# Mutational analysis of a minibinder against tRNA-intron endonuclease

The target is tRNA-intron endonuclease.

Target sequence: MSFDFETKISAKFIDEKTIVLNPKMQNILTERGFGELQNNTLVLDSFETLYLLYNNKLELKKVNKNIIFDELIQKYTQKDDDTLTRFLLYRDLRTKGYVVKDGFGFDSDFRVYEKGNYGKKDAKFLIFAFNEGTQQKIGKLYKNIQEITQMGKEPIIAVIERRGEIIYYKINKMNFLENQSELEMKDFNFN

Starting binder sequence: MKIPDDIGVIVDKDGEFSLYRINPDLILFVDEDGELLGYAIRVDLDEEEVEEAYELLIEYLEE

Modelled complex:
């Protein structure tokens, strides 16, 4: 996926939020699954802001000073050591053409829409990121798999390797093993 | 059934649960006794690769 809009988005950085006020720019972003509307303002989350800065599609100003990608990612990394790893995951998914939003429930890292379904259906996938080192979150994920599936969501493991390569895995429960049926995971495609 | 403790690379461990990547295409969920609780298969495999991953998983289940 590439950016196919020509307009560079103007945003203000106020109270640690990225705010887009121009209605035309808001429409460009919301059509592509960026931001949340709040009283005629569009608020971009941190990874949305980083991604648009990274791709030179956002001019972000705090008062009269431009904030660039390197400054913002360093600022967020000071608050959360996993920021760069999560940004790599976010970038990979967005670049593959998926709409990606912050995780919701179960300590998920992101929720991801099926291609073509943003604005029509809820996000389908919950992404759980694991990198090298200690994450200590597999137990909670495992205990919640059944509830996640009952909500109509698919839990996805994303393993981020030392070189930044990301491999995605679809989680299955043991009751599939007891049936020993053919796997139908071919329809799940992050390409 | 118990998974041998030298079968793969630990991706995560959280109390009584472990996540092992036994090859690039297959992850196993095990408890602290090595009993298989579940599995995950890489999403971008073709049909033959999926069949091979499933066959490997069945081998672990059978012995």
């Amino acid at each position: 996926m590439s950016f196919d809009f020509e307009t560079k988005i103007s945003a203000k950085f106020i109270d640690e939020k990225t705010i887009v006020l121009n209605p035309k720019m808001q429409n460009i972003l919301t059509e592509r699954g960026f931001g949340e509307l709040q009283n005629n303002t569009l608020v971009l989350d941190s990874f949305e802001t980083l991604y648009l800065l990274y791709n030179n599609k956002l001019e972000l100003k705090k008062v009269n000073k431009n904030i660039i990608f390197d400054e913002l990612i360093q600022k967020y990394t000071q608050k959360d050591d996993d920021t760069l790893t999560r940004f790599l995951l976010y970038r990979d998914l967005r670049t593959k053409g998926y709409v990606v939003k912050d995780g919701f429930g179960f300590d998920s890292d992101f929720r991801v829409y099926e291609k073509g379904n943003y604005g029509k259906k809820d996000a389908k996938f919950l992404i759980f990121a694991f990198n090298e080192g200690t994450q200590q979150k597999i137990g909670k994920l495992y205990k919640n798999i059944q509830e996640i599936t009952q909500m109509g969501k698919e839990p996805i493991i994303a393993v981020i390797e030392r070189r930044g390569e990301i491999i995605y895995y679809k989680i299955n429960k043991m009751n599939f093993l007891e049936n020993q049926s053919e796997l139908e995971m071919k329809d799940f495609n992050f390409n | 059934m118990k998974i041998p403790d030298d079968i793969g690379v630990i991706v995560d461990k959280d109390g009584e649960f472990s996540l092992y990547r036994i090859n690039p295409d297959l992850i196993l969920f095990v408890d602290e006794d090595g009993e298989l609780l579940g599995y995950a298969i890489r999403v971008d495999l073709d049909e033959e690769e999926v069949e091979e991953a499933y066959e490997l998983l069945i081998e672990y289940l059978e012995e």

All structures and binding changes described here are computational predictions, not laboratory measurements.

## 1. R42E

Binder Arg42, in the fourth strand, rests against target Ile167 and Tyr169. With R42E, predicted affinity is far lower than for the starting design, which remains the reference, the best design so far. Glu42 keeps both contacts, but the binder shifts and its Arg21 loses a salt bridge to target Glu161. The charge reversal may disfavor the original placement.

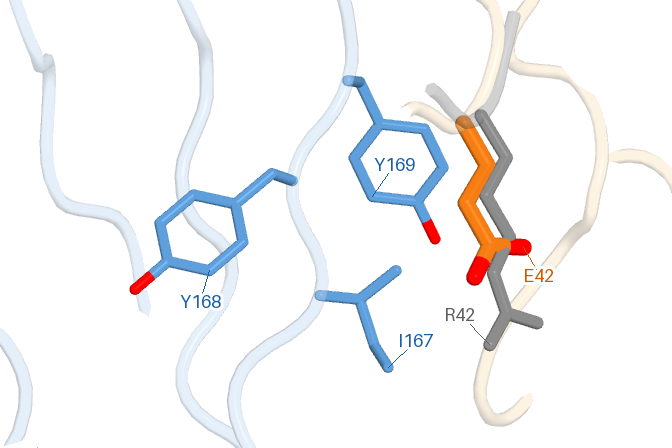
R42E beside target Ile167, Tyr168 and Tyr169, with the old side chain gray, the new one orange and target residues blue. Dashes in these pictures mark polar contacts in a single prediction; only those that persist from model to model count as bonds in the text.

## 2. D14E

D14E lengthens a binder loop residue that touches target Gln136 and hydrogen-bonds to the Gly139 backbone. The mutation is expected to hurt. Glu14 loses these contacts and only grazes target Lys137, suggesting that the shorter side chain fits this arrangement better.

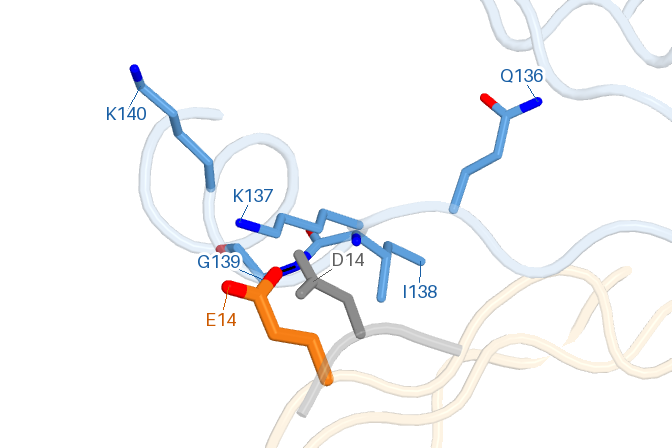
D14E with target residues Gln136 to Lys140.

## 3. I27L

In the binder's third strand, Ile27 lies against target Tyr169. I27L is predicted to be helpful and joins the reference. Leu27 retains that contact and also reaches target Ile157. Moving the side-chain branch outward probably suits this hydrophobic surface, although binder Arg21 loses its hydrogen bond to target Tyr169.

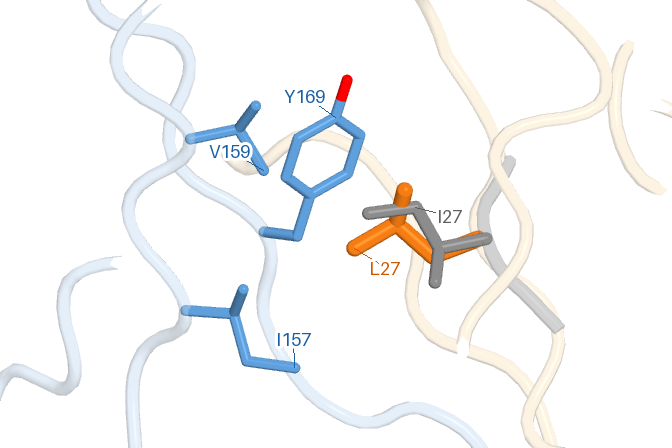
I27L among target Ile157, Val159 and Tyr169.

## 4. V11E and L37M

This step pairs V11E with L37M. Binder Val11, in the first strand, touches target Phe130, while Leu37, in the fourth, contacts target Tyr142 and pairs with the Asn175 backbone. Predicted affinity is lower. The binder moves, Glu11 pairing with the backbone of target Thr134 and Gln136, and Met37 staying on Tyr142 without the Asn175 bond. This comparison cannot separate the two effects.

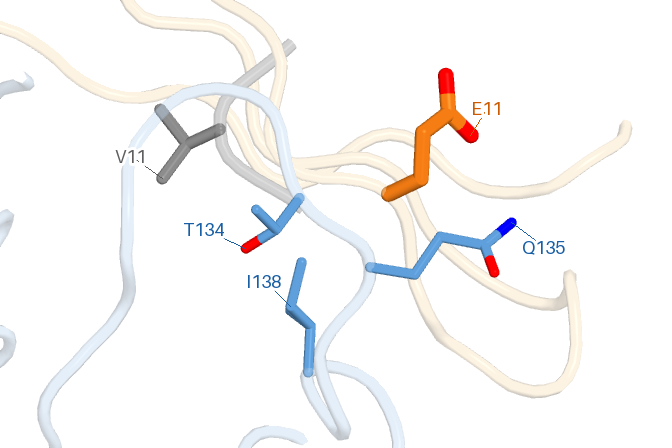
V11E near target Thr134, Gln135 and Ile138, with the old binder overlaid on the new pose.

## 5. D12I and G38L

Binder Asp12, in the first strand, hydrogen-bonds to the target backbone from Gln135 to Ile138; Gly38, in the fourth, hardly reaches target Lys173 and Met174. Together, D12I and G38L are expected to hurt. In a shifted pose, Leu38 gains hydrophobic partners including target Tyr142, Ile145 and Ile171, but Ile12 touches only Ile138. The lost hydrogen bonds may outweigh the added packing.

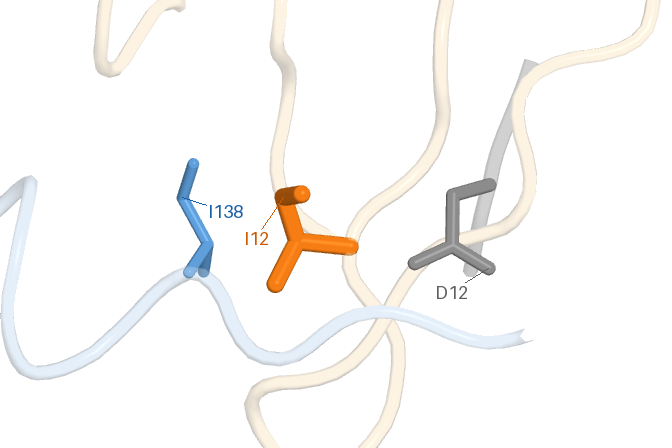
D12I and target Ile138, with the old binder superimposed on the new pose.

## 6. V11E and L36V

V11E again replaces the valine on target Phe130, now alongside L36V, at a binder loop position that brushes target Asn175. The pair is predicted to be harmful. Val36 has no stable partner, and Glu11 pairs with the backbone of target Thr134 and Gln136. Binder Ile10 takes over Phe130 as Asp12 leaves it, a rearrangement that may explain the cost.

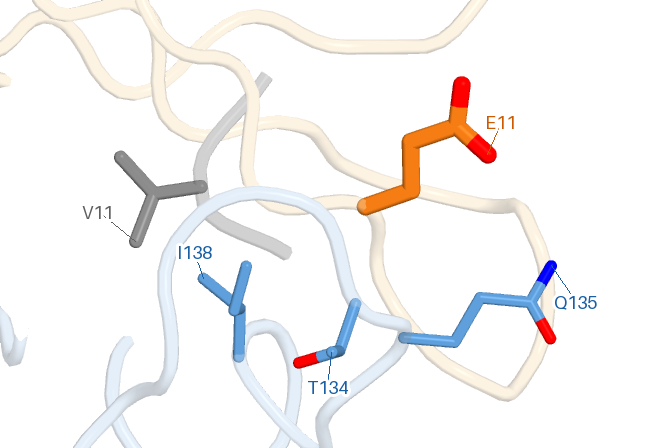
V11E beside target Thr134, Gln135 and Ile138, with the old binder placed on the new pose.

## 7. V9A and K13D

Binder Val9, in the first strand, makes no lasting target contact, and loop residue Lys13 only skims target Thr134, Gln136 and Ile138. Combining V9A and K13D lowers predicted affinity. Asp13 touches target Lys137 and bonds to the Gly139 backbone, but binder Asp12 loses target Phe130 and Gln135. Either mutation could be unsettling that segment.

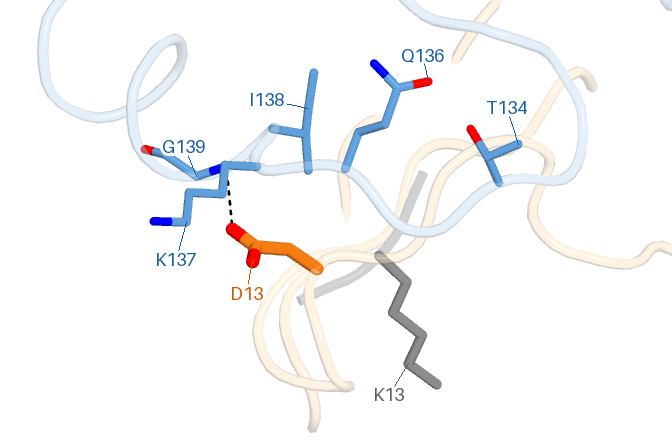
K13D with target Thr134 and Gln136 to Gly139.

## 8. V11E

Here V11E alone replaces the binder valine that touches target Phe130. Predicted affinity is far lower. Glu11 forms a backbone bond to target Gln136 as the binder shifts, and binder Asp12 loses target Phe130 and Gln135. On this reference, the new pairing apparently fails to repay the loss of valine's hydrophobic contact and the displacement of its neighbor.

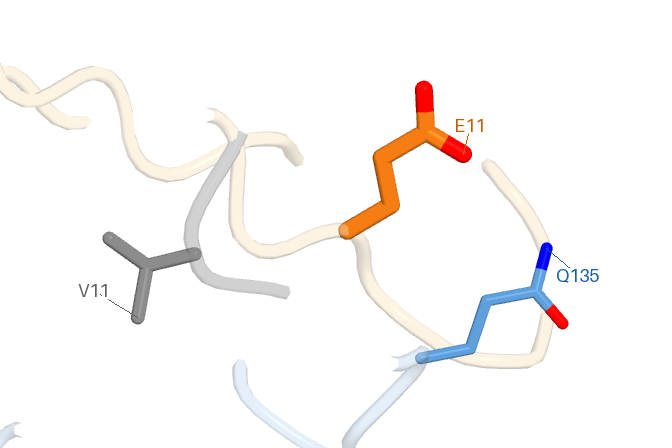
V11E and target Gln135, with the old binder overlaid on the new pose.

## 9. L26N

Binder Leu26, in the third strand, makes only marginal contact with target Tyr169. L26N is expected to hurt greatly. Asn26 is equally peripheral, yet the pose changes and binder Val11 and Asp12 leave target Phe130. Contacts at position 26 do not explain this; the leucine may support the binder's own fold.

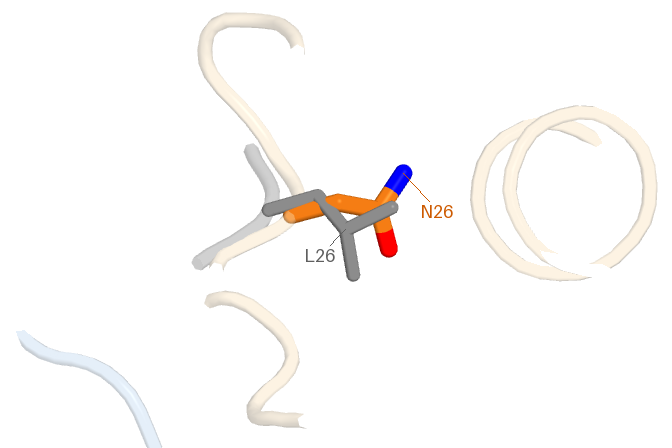
L26N with the old binder laid over the new pose and no target residue near enough to draw.

## 10. D12I

On its own, D12I removes the binder carboxylate beside the backbone of target Gln135 to Ile138. It is predicted to be harmful. Ile12 still lies against target Phe130, Gln136 and Ile138, but the hydrogen bonds disappear. This stretch of backbone seems to need an acceptor, which a hydrocarbon side chain cannot supply.

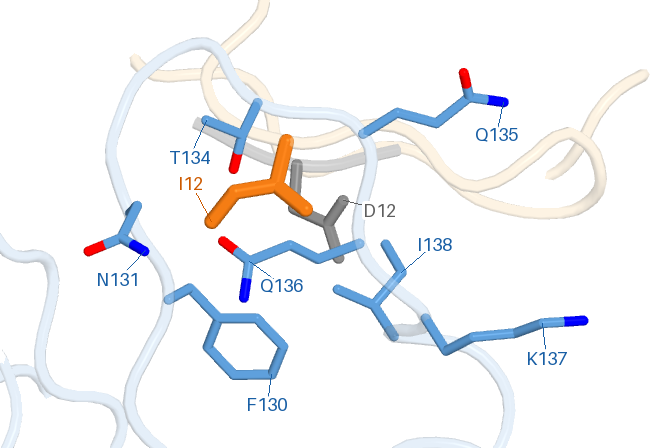
D12I with target Phe130, Asn131 and Thr134 to Ile138.

## 11. G38L

G38L adds a side chain where binder Gly38 scarcely meets target Lys173 and Met174. Predicted affinity is lower. Leu38 nestles against target Tyr142, Ile145, Ile171 and Lys173, but binder Asp12 loses its bonds to target Gln135, Lys137 and Ile138. The added bulk appears to conflict with the first strand as it currently sits.

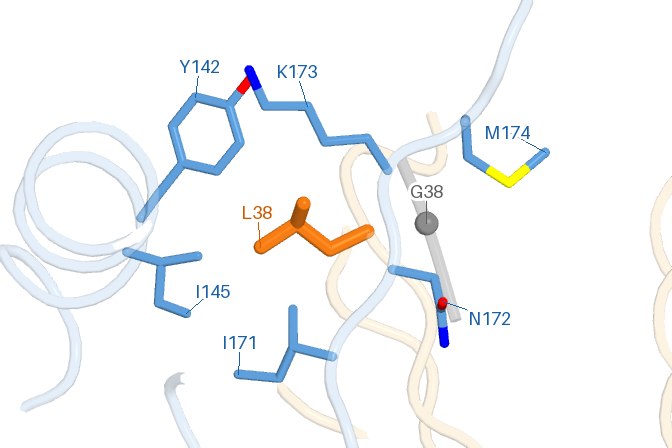
G38L among target Tyr142, Ile145 and Ile171 to Met174.

## 12. V11E and G38L

This step combines V11E, at the binder's contact with target Phe130, and G38L, near target Lys173 and Met174. Predicted affinity is higher, and both mutations join I27L in the reference.

The binder settles into a different pose. Leu38 contacts target Leu141, Tyr142, Ile145, Ile171 and Lys173. Glu11 hydrogen-bonds to target Gln135 and pairs with the backbone of Gln136 and Ile138, while binder Ile7 and Val9 extend the pairing to target Gly133 and Thr134. Each mutation alone is predicted to harm the same reference, so the gain needs both. Plausibly, glutamate favors a strand alignment that accommodates the leucine, whose packing in turn stabilizes that alignment.

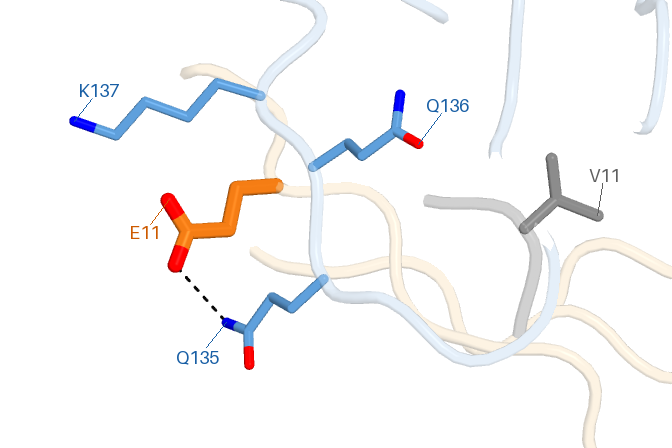
V11E with target Gln135, Gln136 and Lys137, the old binder superimposed on the new pose.

## 13. D14E

In the new reference, binder Asp14 has no persistent target contact. D14E is predicted to be very harmful. Glu14 merely brushes target Lys137, while binder Ile7 and Val9 lose their backbone pairing. No direct contact of position 14 explains this, so aspartate may matter through the loop's shape.

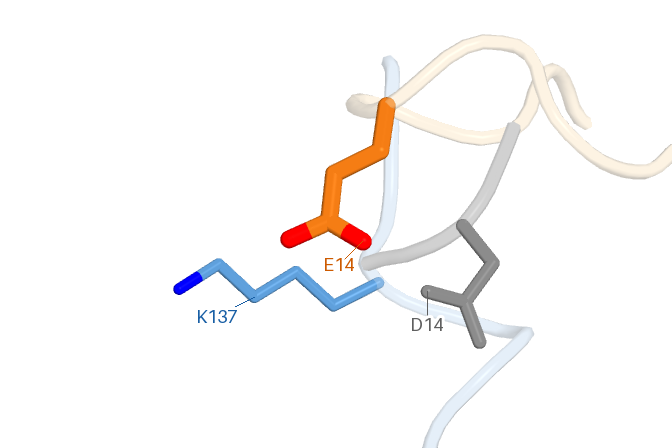
D14E and target Lys137, with the old binder overlaid on the new pose.

## 14. L19I

Binder Leu19, in the second strand, sits against target Phe130. L19I is predicted to be harmless but brings no clear gain, so the reference keeps leucine. Ile19 makes the same contact, suggesting that the aromatic ring accepts either branching pattern.

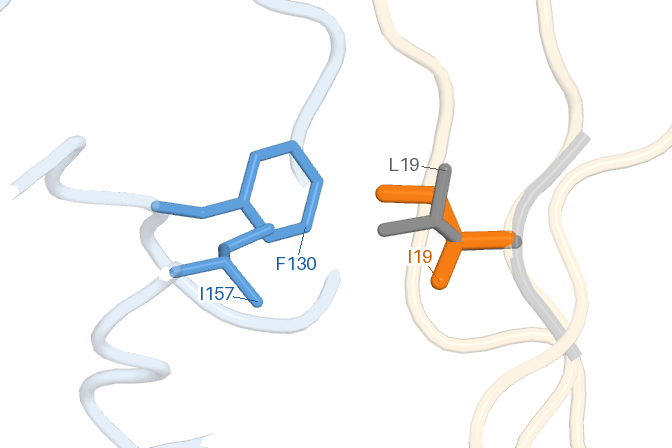
L19I beside target Phe130 and Ile157.

## 15. D12I and D14E

Binder Asp12 now hydrogen-bonds to the backbone of target Lys140, Leu141 and Tyr142, while Asp14 has no regular partner. With D12I and D14E, predicted affinity is far lower. The binder moves: Ile12 touches target Ile138, and Glu14 bonds to the backbone from Lys137 to Gly139. These contacts apparently cannot replace Asp12's bonds and the lost pairing of binder Ile7 and Val9.

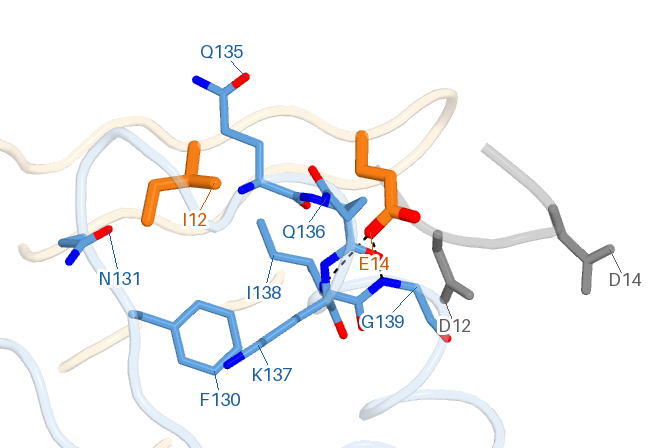
D12I and D14E with target Phe130, Asn131 and Gln135 to Gly139, the old binder placed on the new pose.

## 16. D12E

D12E keeps the charge but lengthens the binder side chain that bonds to target Lys140, Leu141 and Tyr142. It is expected to hurt severely. Glu12 touches only target Gln136, and the shifted binder loses pairing at Ile7 and Val9. Aspartate probably caps the start of a target helix, where backbone NH groups are exposed, a role that depends on reach as well as charge.

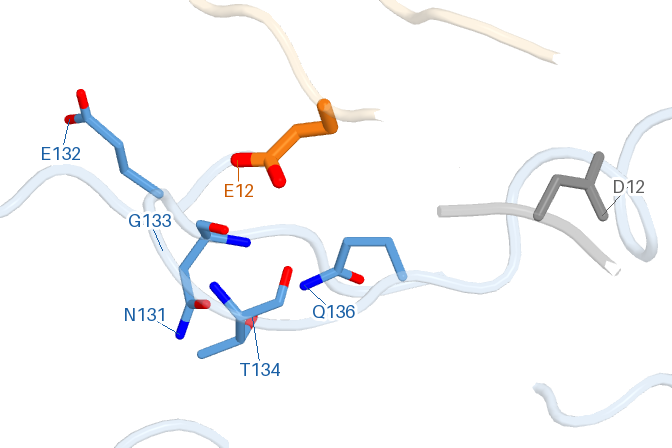
D12E with target Asn131 to Thr134 and Gln136, the old binder overlaid on the new pose.

## 17. P24D

Binder Pro24 lies in a loop and hydrogen-bonds through its backbone to target Tyr169. P24D is expected to help and enters the reference. Asp24 makes the same bond, so the contacts leave the gain unexplained. Aspartate is common in turns and may suit this loop.

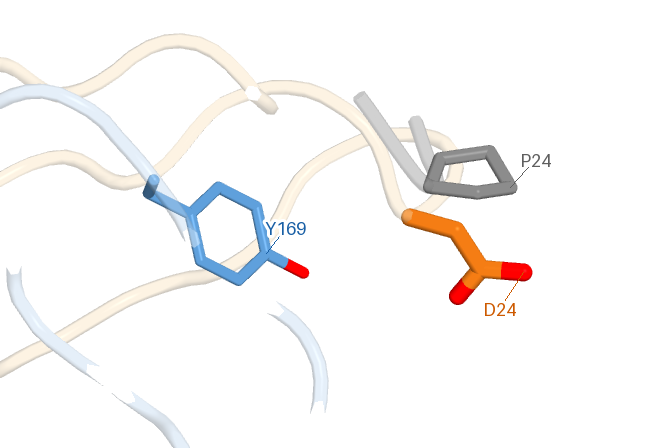
P24D beside target Tyr169.

## 18. D12I

D12I is now applied to the updated reference, where binder Asp12 still bonds to the backbone of target Lys140 to Tyr142. Predicted affinity is far lower. Ile12 relocates to target Phe130, Gln135 and Ile138, and binder Ile7 loses its contacts. As with the other replacements here, the likely cost is losing a short hydrogen-bond acceptor.

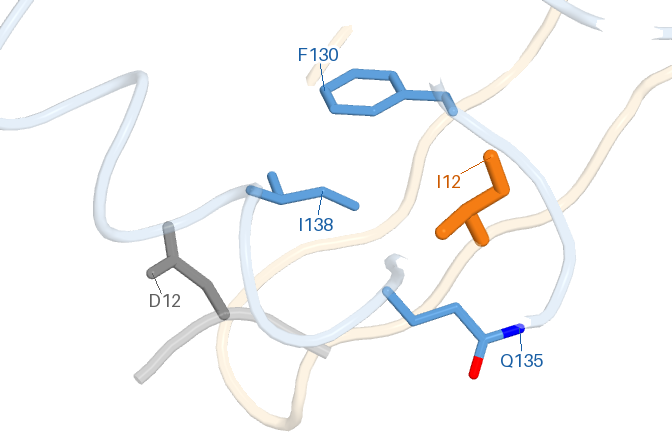
D12I with target Phe130, Gln135 and Ile138, the old binder superimposed on the new pose.

## The resulting design and the target's preferences

The best design carries V11E, P24D, I27L and G38L. Its predicted affinity is far higher than the starting design's, and its interface is modelled with confidence.

Final sequence: MKIPDDIGVIEDKDGEFSLYRINDDLLLFVDEDGELLLYAIRVDLDEEEVEEAYELLIEYLEE

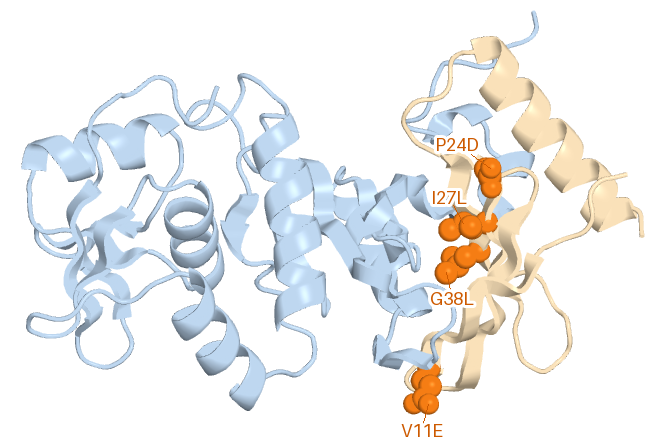
The final complex, with the target pale blue, the binder pale orange and side chains that differ from the start as orange spheres.

The predictions favor a binder that pairs with the target backbone along two edges. Binder Ile7, Val9 and Glu11 follow target Gly133 to Ile138, while binder Leu37, Tyr39, Ile41 and Val43 follow target Tyr168 to Met174. Between them, hydrophobic side chains are favored: leucine or isoleucine at binder position 19 on target Phe130, leucine at 27 on target Tyr169, and leucine at 38 against target Leu141, Tyr142, Ile145 and Ile171, provided that binder Glu11 accompanies it.

The clearest polar preference is for aspartate at binder position 12, facing the backbone of target Lys140 to Tyr142. Binder Arg21 adds modelled salt bridges to target Glu132 and Glu161, and aspartate is preferred to proline at 24. The predictions argue against lengthening binder Asp12 or Asp14, making position 12 hydrophobic, reversing the charge of Arg42, replacing Leu26 with asparagine, or introducing either V11E or G38L without the other.